Student: A phenylalanine on one strand of my target has several binder side chains gathered around it. The target is MazF, an mRNA interferase from Bacillaceae, and the design is a 73-residue minibinder.

Target: MTSHIPEKGDLAFLDFNPQSGVEQAGHRPCLVLTPSSFNAATGLAFVCPIRSRSHGWPFEVELLEELAIEGYILTDQIKSLDWKARNLRVKGQASESVMQECFDKIHTFL

Starting binder: MSELSEERRNQIEVAIAIIDIDELYKKNGLSEEEVAKALVKTLKRMAKNNPVAKELLKLLGKSEEYRKYVEEV

A model of the two together, with the target as the first chain:
Amino acid sequence: MTSHIPEKGDLAFLDFNPQSGVEQAGHRPCLVLTPSSFNAATGLAFVCPIRSRSHGWPFEVELLEELAIEGYILTDQIKSLDWKARNLRVKGQASESVMQECFDKIHTFL
Amino acid sequence: MSELSEERRNQIEVAIAIIDIDELYKKNGLSEEEVAKALVKTLKRMAKNNPVAKELLKLLGKSEEYRKYVEEV
Repeated sequence: MTSHIPEKGDLAFLDFNPQSGVEQAGHRPCLVLTPSSFNAATGLAFVCPIRSRSHGWPFEVELLEELAIEGYILTDQIKSLDWKARNLRVKGQASESVMQECFDKIHTFL
Repeated sequence: MSELSEERRNQIEVAIAIIDIDELYKKNGLSEEEVAKALVKTLKRMAKNNPVAKELLKLLGKSEEYRKYVEEV
């Protein structure tokens, strides 16, 4: 059974620490930023974590739509991760407007 | 903003490059091959000072889609 390849815009869960993860292996929500061709070729994906509570920071993007994942996308916390090793599970798609807001904020860091 | 860790800055820099090249594809109708070539060229430039880009080139060099561009020049 082939793994589902994450694609740009996926709202997904991943295992926080798959090597140690049986006790407090939280399935943490994230937004996938990189296209599936990149993710397939590298085995990695760049993601933003999603948290349930806002701290009011300008880098946060609120998920206002009735999606499988609610909360705040942390655009300043981008990381690459091995999506196969972390059992990335897609639950839905972010809207184009959410994706554009994330990209706009990400561009302000450089 | 200037207080980002070096590692996080390296991750963000690479992520932006990938996103920008993908958006260029959408906006200008570039072929998949043109996008792959542009990505590899950009990562090669970045790899001089960015360990994240350097590691990605190693992974892309194992890929049938990207290997020929990684080996170019």

What surrounds that ring?

Tutor: It is MazF's F46, covered by Q11, V14, A15 and I18 from the binder's first helix and L56 from its third. The first helix also reaches the target's C-terminal residues, while the third lies against target F38, T42 and L44. All structures and binding outcomes here are computed, not measured.

Student: Would ordering L60→P with Y66→Q give me a better binder than I have now?

Tutor: No, a worse one is predicted. L60, in the third helix, rests on target T42, and Y66, in the following loop, on target A41. Neither replacement keeps a steady contact, although binder V52 gains one with F46. Proline also tends to disrupt helices, but either mutation could be responsible. The starting design remains the running best.

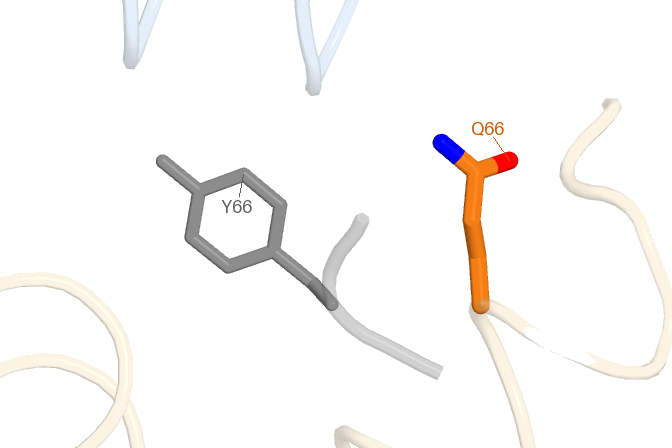
Y66→Q, with the old binder laid onto the new pose and no target residue near enough to draw; close-ups show old side chains in gray, new ones in orange and target residues in blue. Here and below, any dashes link polar atoms that lie close in one sampled model; the text counts only contacts that most of the models share.

Student: How does E23→Q with L56→R stack up against the running best?

Tutor: Far behind it in predicted binding, so both are dropped. Beforehand, first-helix E23 forms a salt bridge with target K8, and L56 sits against target F38 and F46. The variant has no reliable pose from which to read new contacts. Pushing a charge into that aromatic patch is a plausible cause, though E23→Q also removes a charge partner.

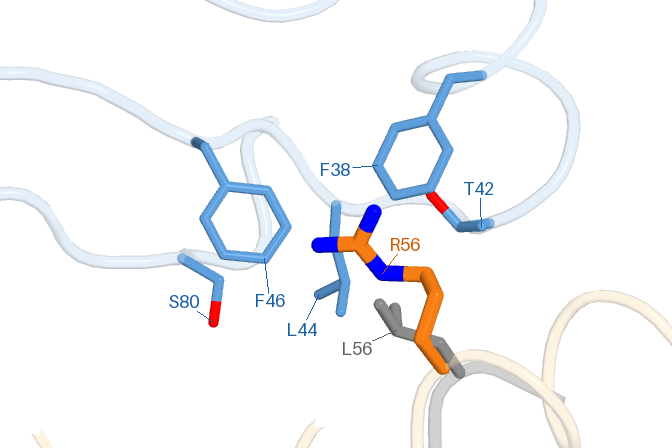
L56→R, laid onto the earlier design's pose, near target F38, T42, L44, F46 and S80.

Student: Is the effect of L56→V with L59→R enhancing, neutral or detrimental?

Tutor: Enhancing, by prediction, and this becomes the running best. The smaller V56 still touches target F38 and F46, and binder V52 joins it on F46. R59 keeps leucine's packing against target T42 and L44, adding a hydrogen bond to the T42 backbone and a salt bridge with target D82. Arginine suits such an edge, with a greasy stem and a charged tip, but the gain belongs to the pair.

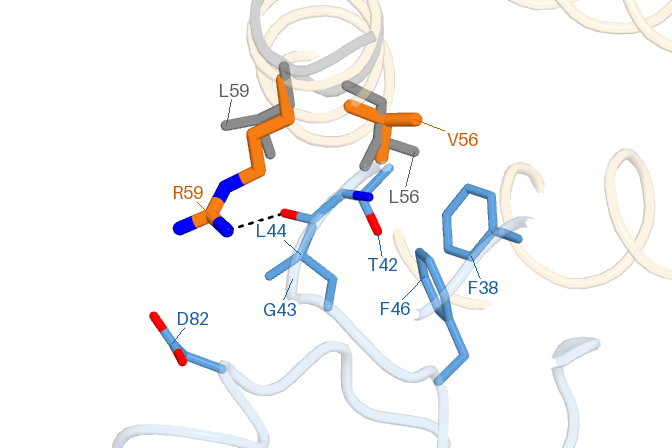
L59→R and L56→V beside target F38, T42, G43, L44, F46 and D82.

Student: Does I18→R with E23→Y help or hurt?

Tutor: It is predicted to hurt, so neither stays. I18 lies on target T34, F38 and F46. Arginine keeps T34 and F38 but trades F46 for P35, which binder D22 stops touching. Y23 gives up the salt bridge to target K8 and finds no steady partner. The cost may come from that loss, from placing charge on a mostly nonpolar patch, or from both.

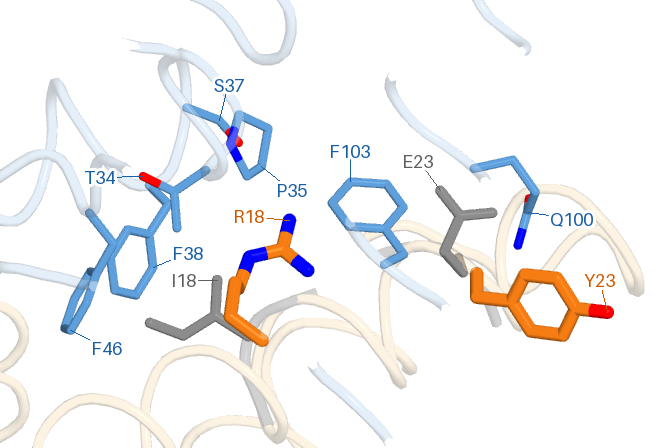
I18→R and E23→Y with target T34, P35, S37, F38, F46, Q100 and F103.

Student: Is binding preserved, improved or reduced following R8→Q with R59→K?

Tutor: Preserved, in the model, and the running best stands. In the first helix, Q8 keeps arginine's hydrogen bond to the backbone of target D76 but not its packing there. K59 still lies on target T42 and L44, without the hydrogen bond or the D82 salt bridge. Those polar links therefore look dispensable, at least in this pairing.

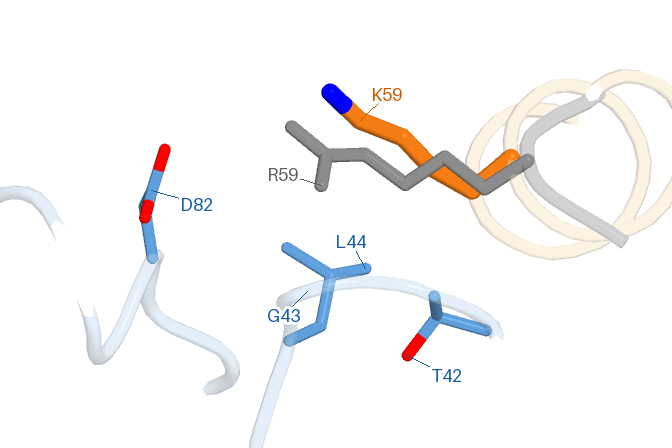
R59→K near target T42, G43, L44 and D82.

Student: True or false: E3→N with L4→F binds less tightly than the running best.

Tutor: False; it is predicted to bind more tightly, and both carry forward. They sit in the binder's N-terminal loop, where position 3 has no steady target contact before or after. L4 only grazes target F109, whereas F4 settles against both F109 and D76. Binder I12 loses target L110, but the broader ring plausibly outweighs that, although it is not tested alone.

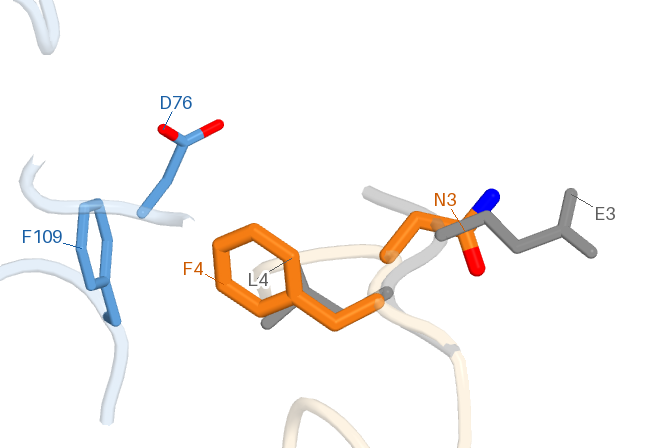
L4→F and E3→N with target D76 and F109.

Student: Would ordering R8→F with E13→D give me a better binder?

Tutor: No, the prediction is a worse binder, and both are set aside. F8 lies against target D76, Q77 and F109 but cannot make arginine's hydrogen bond to the D76 backbone. Position 13, also in the first helix, only brushes target L110 either way, and binder A15 loses target I78. The missing bond may matter, as may aspartate's poor fit in helices.

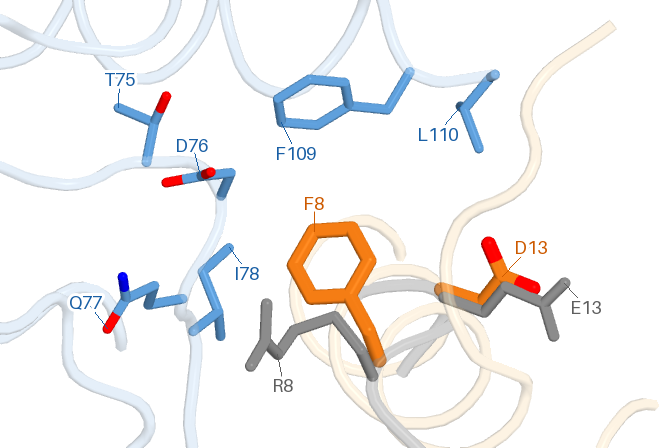
R8→F and E13→D beside target T75, D76, Q77, I78, F109 and L110.

Student: Where does Q11→I with A15→W stand against the running best?

Tutor: Roughly level in modelled binding, so it is not adopted. Q11 hydrogen-bonds to both the backbone and side chain of target S80; isoleucine replaces that with packing on F46, I78, K79 and S80. A15 touches target F46 and I78, while tryptophan reaches L33, F46, F103 and I106 and bonds to the L33 backbone. Binder D20 also loses its hydrogen bond to target H107. New packing seems to offset the lost polar contacts.

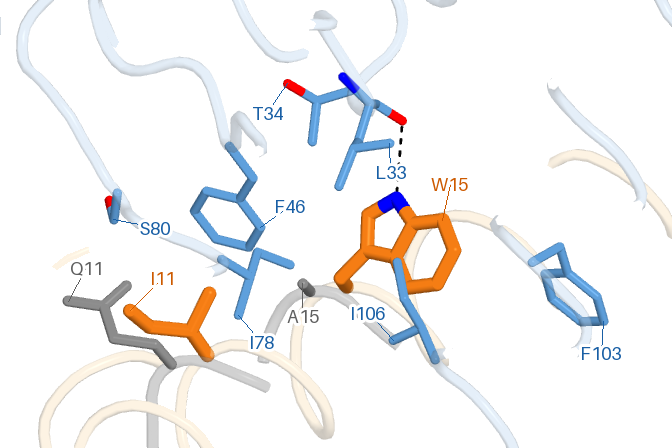
Q11→I and A15→W among target L33, T34, F46, I78, S80, F103 and I106.

Student: How would you classify I18→F with K26→M?

Tutor: Detrimental to predicted affinity, so the running best is unchanged. M26, in the first helix, removes a positive charge near target K8 but makes no steady contact. F18 keeps target T34 and F38 and loses F46. Elsewhere, binder I12 loses I78, A15 loses F46 and D22 loses P35, which suggests that the larger ring shifts the helix.

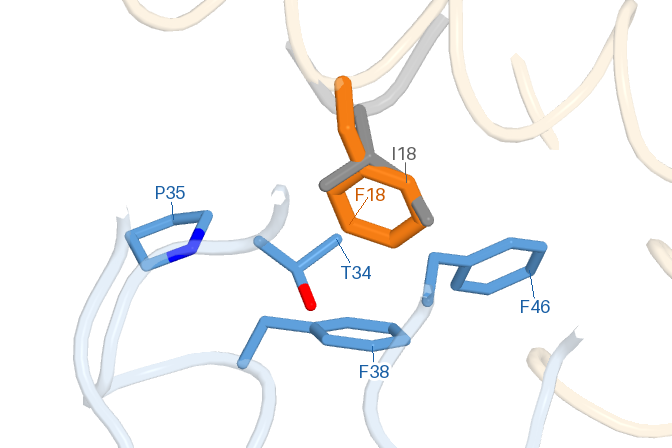
I18→F next to target T34, P35, F38 and F46.

Student: Does M1→S with I18→V help or hurt?

Tutor: It helps, according to the prediction, and becomes the running best. Neither residue at the N-terminal position holds the target steadily. V18 keeps target T34 and F38, and binder I12 regains target L110. Valine gives up F46 just as arginine and phenylalanine do, so that loss cannot explain their results by itself. A smaller side chain may let the helix seat better, though S1 could contribute.

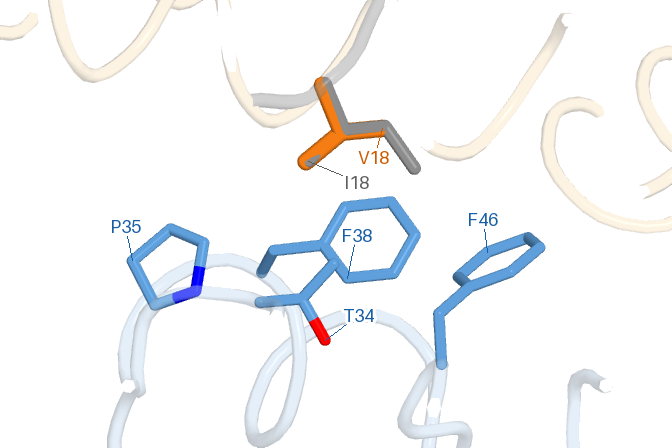
I18→V next to target T34, P35, F38 and F46.

Student: What happens to binding following D20→S with V52→Y?

Tutor: It is reduced in the model, and neither is kept. First-helix D20 hydrogen-bonds to and packs against target H107, which serine hardly reaches. In the third helix, Y52 stays on target F46 and bonds to S80, while binder Q11 loses its hold on K79 and S80. Tyrosine appears to displace that glutamine, so the design gives up contacts in separate places.

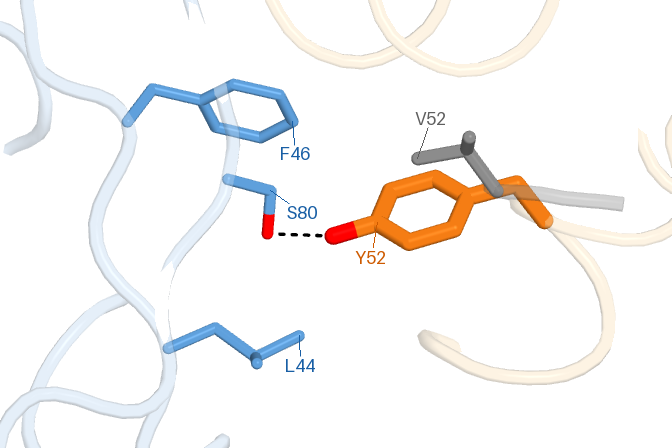
V52→Y near target L44, F46 and S80.

Student: True or false: S2→N with D20→E binds less tightly than the running best.

Tutor: False; predicted binding is roughly equal, and the running best stays. S2, in the N-terminal loop, skims target T108 and F109, and asparagine has no steady contact. E20 retains both the hydrogen bond and the packing with target H107, so either acid seems able to serve.

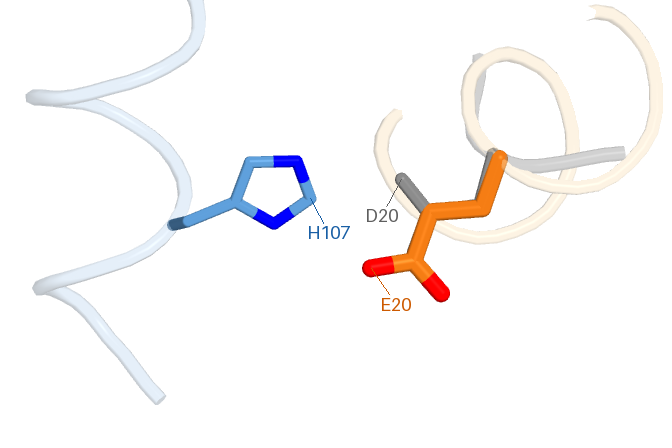
D20→E with target H107.

Student: Would I get a better binder by ordering F4→L with A15→I?

Tutor: No, it is expected to be worse, so both are discarded. Leucine loses target D76 and only grazes F109, undoing the ring's packing. I15 keeps target F46 but swaps I78 for L33, while binder I12 loses I78 and V18 loses T34. Size alone is a poor explanation, since the design with tryptophan at 15 comes out level. Isoleucine's branching or the missing F4 ring could be responsible.

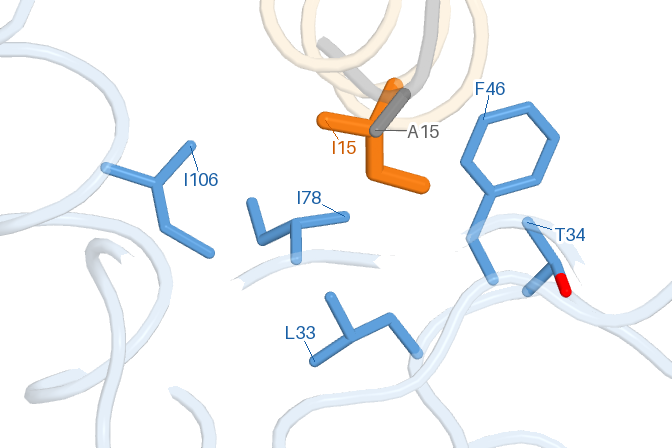
A15→I among target L33, T34, F46, I78 and I106.

Student: How does F4→Y with Q11→M compare with the running best?

Tutor: It falls behind in predicted binding and is not carried forward. Tyrosine adds only a hydroxyl, yet has no steady contact where F4 rests on target D76 and F109. M11 trades the S80 hydrogen bonds for packing on target F46, I78, K79 and S80, and binder R8 gains a salt bridge with D76. Isoleucine makes the same trade at 11 in a level design, which points tentatively toward position 4.

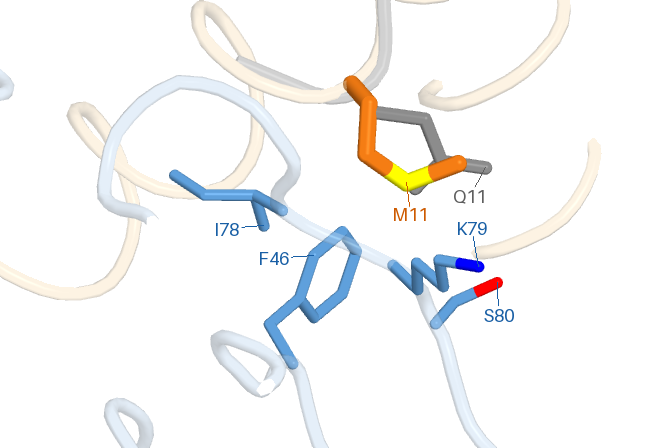
Q11→M beside target F46, I78, K79 and S80.

Student: Is R8→Q with Y66→F enhancing, neutral or detrimental?

Tutor: Neutral, as computed, leaving the running best in place. Q8 keeps the bond to the target's D76 backbone and the packing on Q77, and adds a bond to the I78 backbone. F66 rests on target A41 as tyrosine does. Neither arginine's charge nor tyrosine's hydroxyl appears necessary.

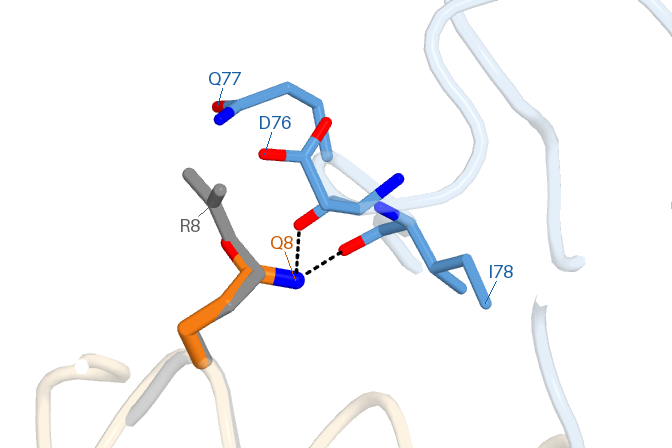
R8→Q near target D76, Q77 and I78.

Student: Does E13→A with K26→H help or hurt?

Tutor: Neither, by prediction, so they are left out. Alanine reduces glutamate's packing on target L110 to a light touch, and binder R8 loses Q77. H26 removes the like-charge pairing with target K8 without gaining a steady contact. As with M26, relieving that repulsion brings no evident benefit.

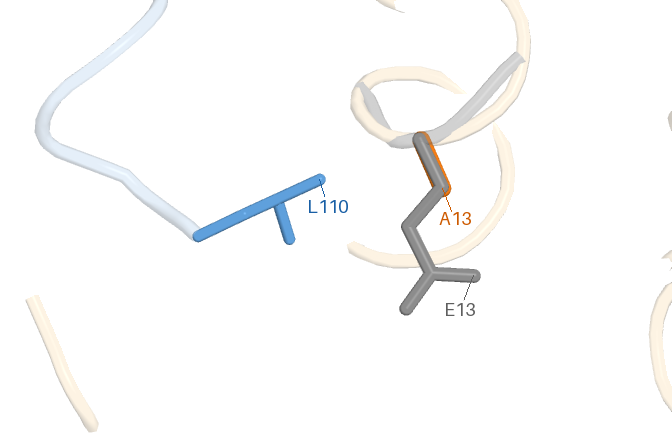
E13→A with target L110.

Student: Is binding preserved, improved or reduced following I19→M with V52→L?

Tutor: Preserved, in the prediction, and the running best holds. First-helix I19 touches target F103, and the longer methionine also reaches L33 and I106. L52 stays on target F46, but binder V56 loses F46 and I12 loses I78. Gains and losses may simply cancel.

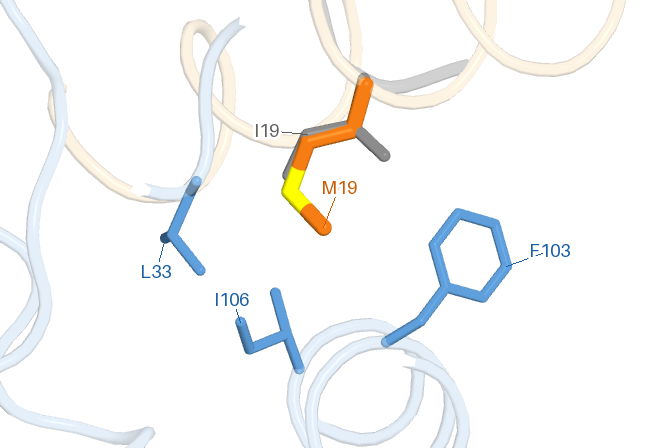
I19→M among target L33, F103 and I106.

Student: Which design is best overall?

Tutor: The one carrying M1→S, E3→N, L4→F, I18→V, L56→V and L59→R. Its modelled interface is confident, and its predicted binding is far better than the starting design's.

Final binder: SSNFSEERRNQIEVAIAVIDIDELYKKNGLSEEEVAKALVKTLKRMAKNNPVAKEVLKRLGKSEEYRKYVEEV

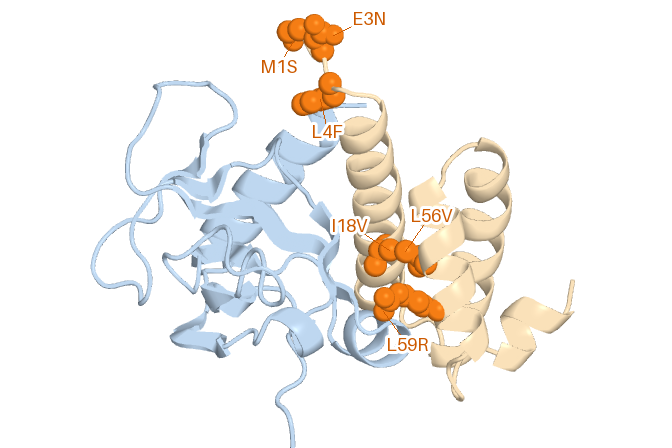
The whole final complex, with the target pale blue, the binder pale orange and side chains that differ from the start as orange spheres.

Student: So what does this target want from a binder?

Tutor: The predictions favor compact nonpolar side chains over MazF's F38 and F46, supplied by binder V14, A15, V18, V52 and V56. Binder I12, I16 and I19 extend that cover across target I78 and the C-terminal stretch from F103 to L110. Phenylalanine is preferred at binder position 4, against target D76 and F109.

Around this core, they favor a hydrogen-bond donor such as arginine or glutamine at binder 8, an acid at 20 for target H107, and arginine or lysine at 59 across target T42 and L44. Binder Q11 pairs with target S80, though a nonpolar replacement can be tolerated. D22 meets target K8, and L60 and an aromatic ring at 66 cover target T42 and A41.

They argue against arginine at binder 18 or 56, large rings at 8, 18 or 52, proline at 60, and leucine or tyrosine at 4. Each of these comes paired with another mutation, so the warnings are inferences. Extra contacts alone are a poor guide, because a larger side chain often gains them while its neighbors lose theirs.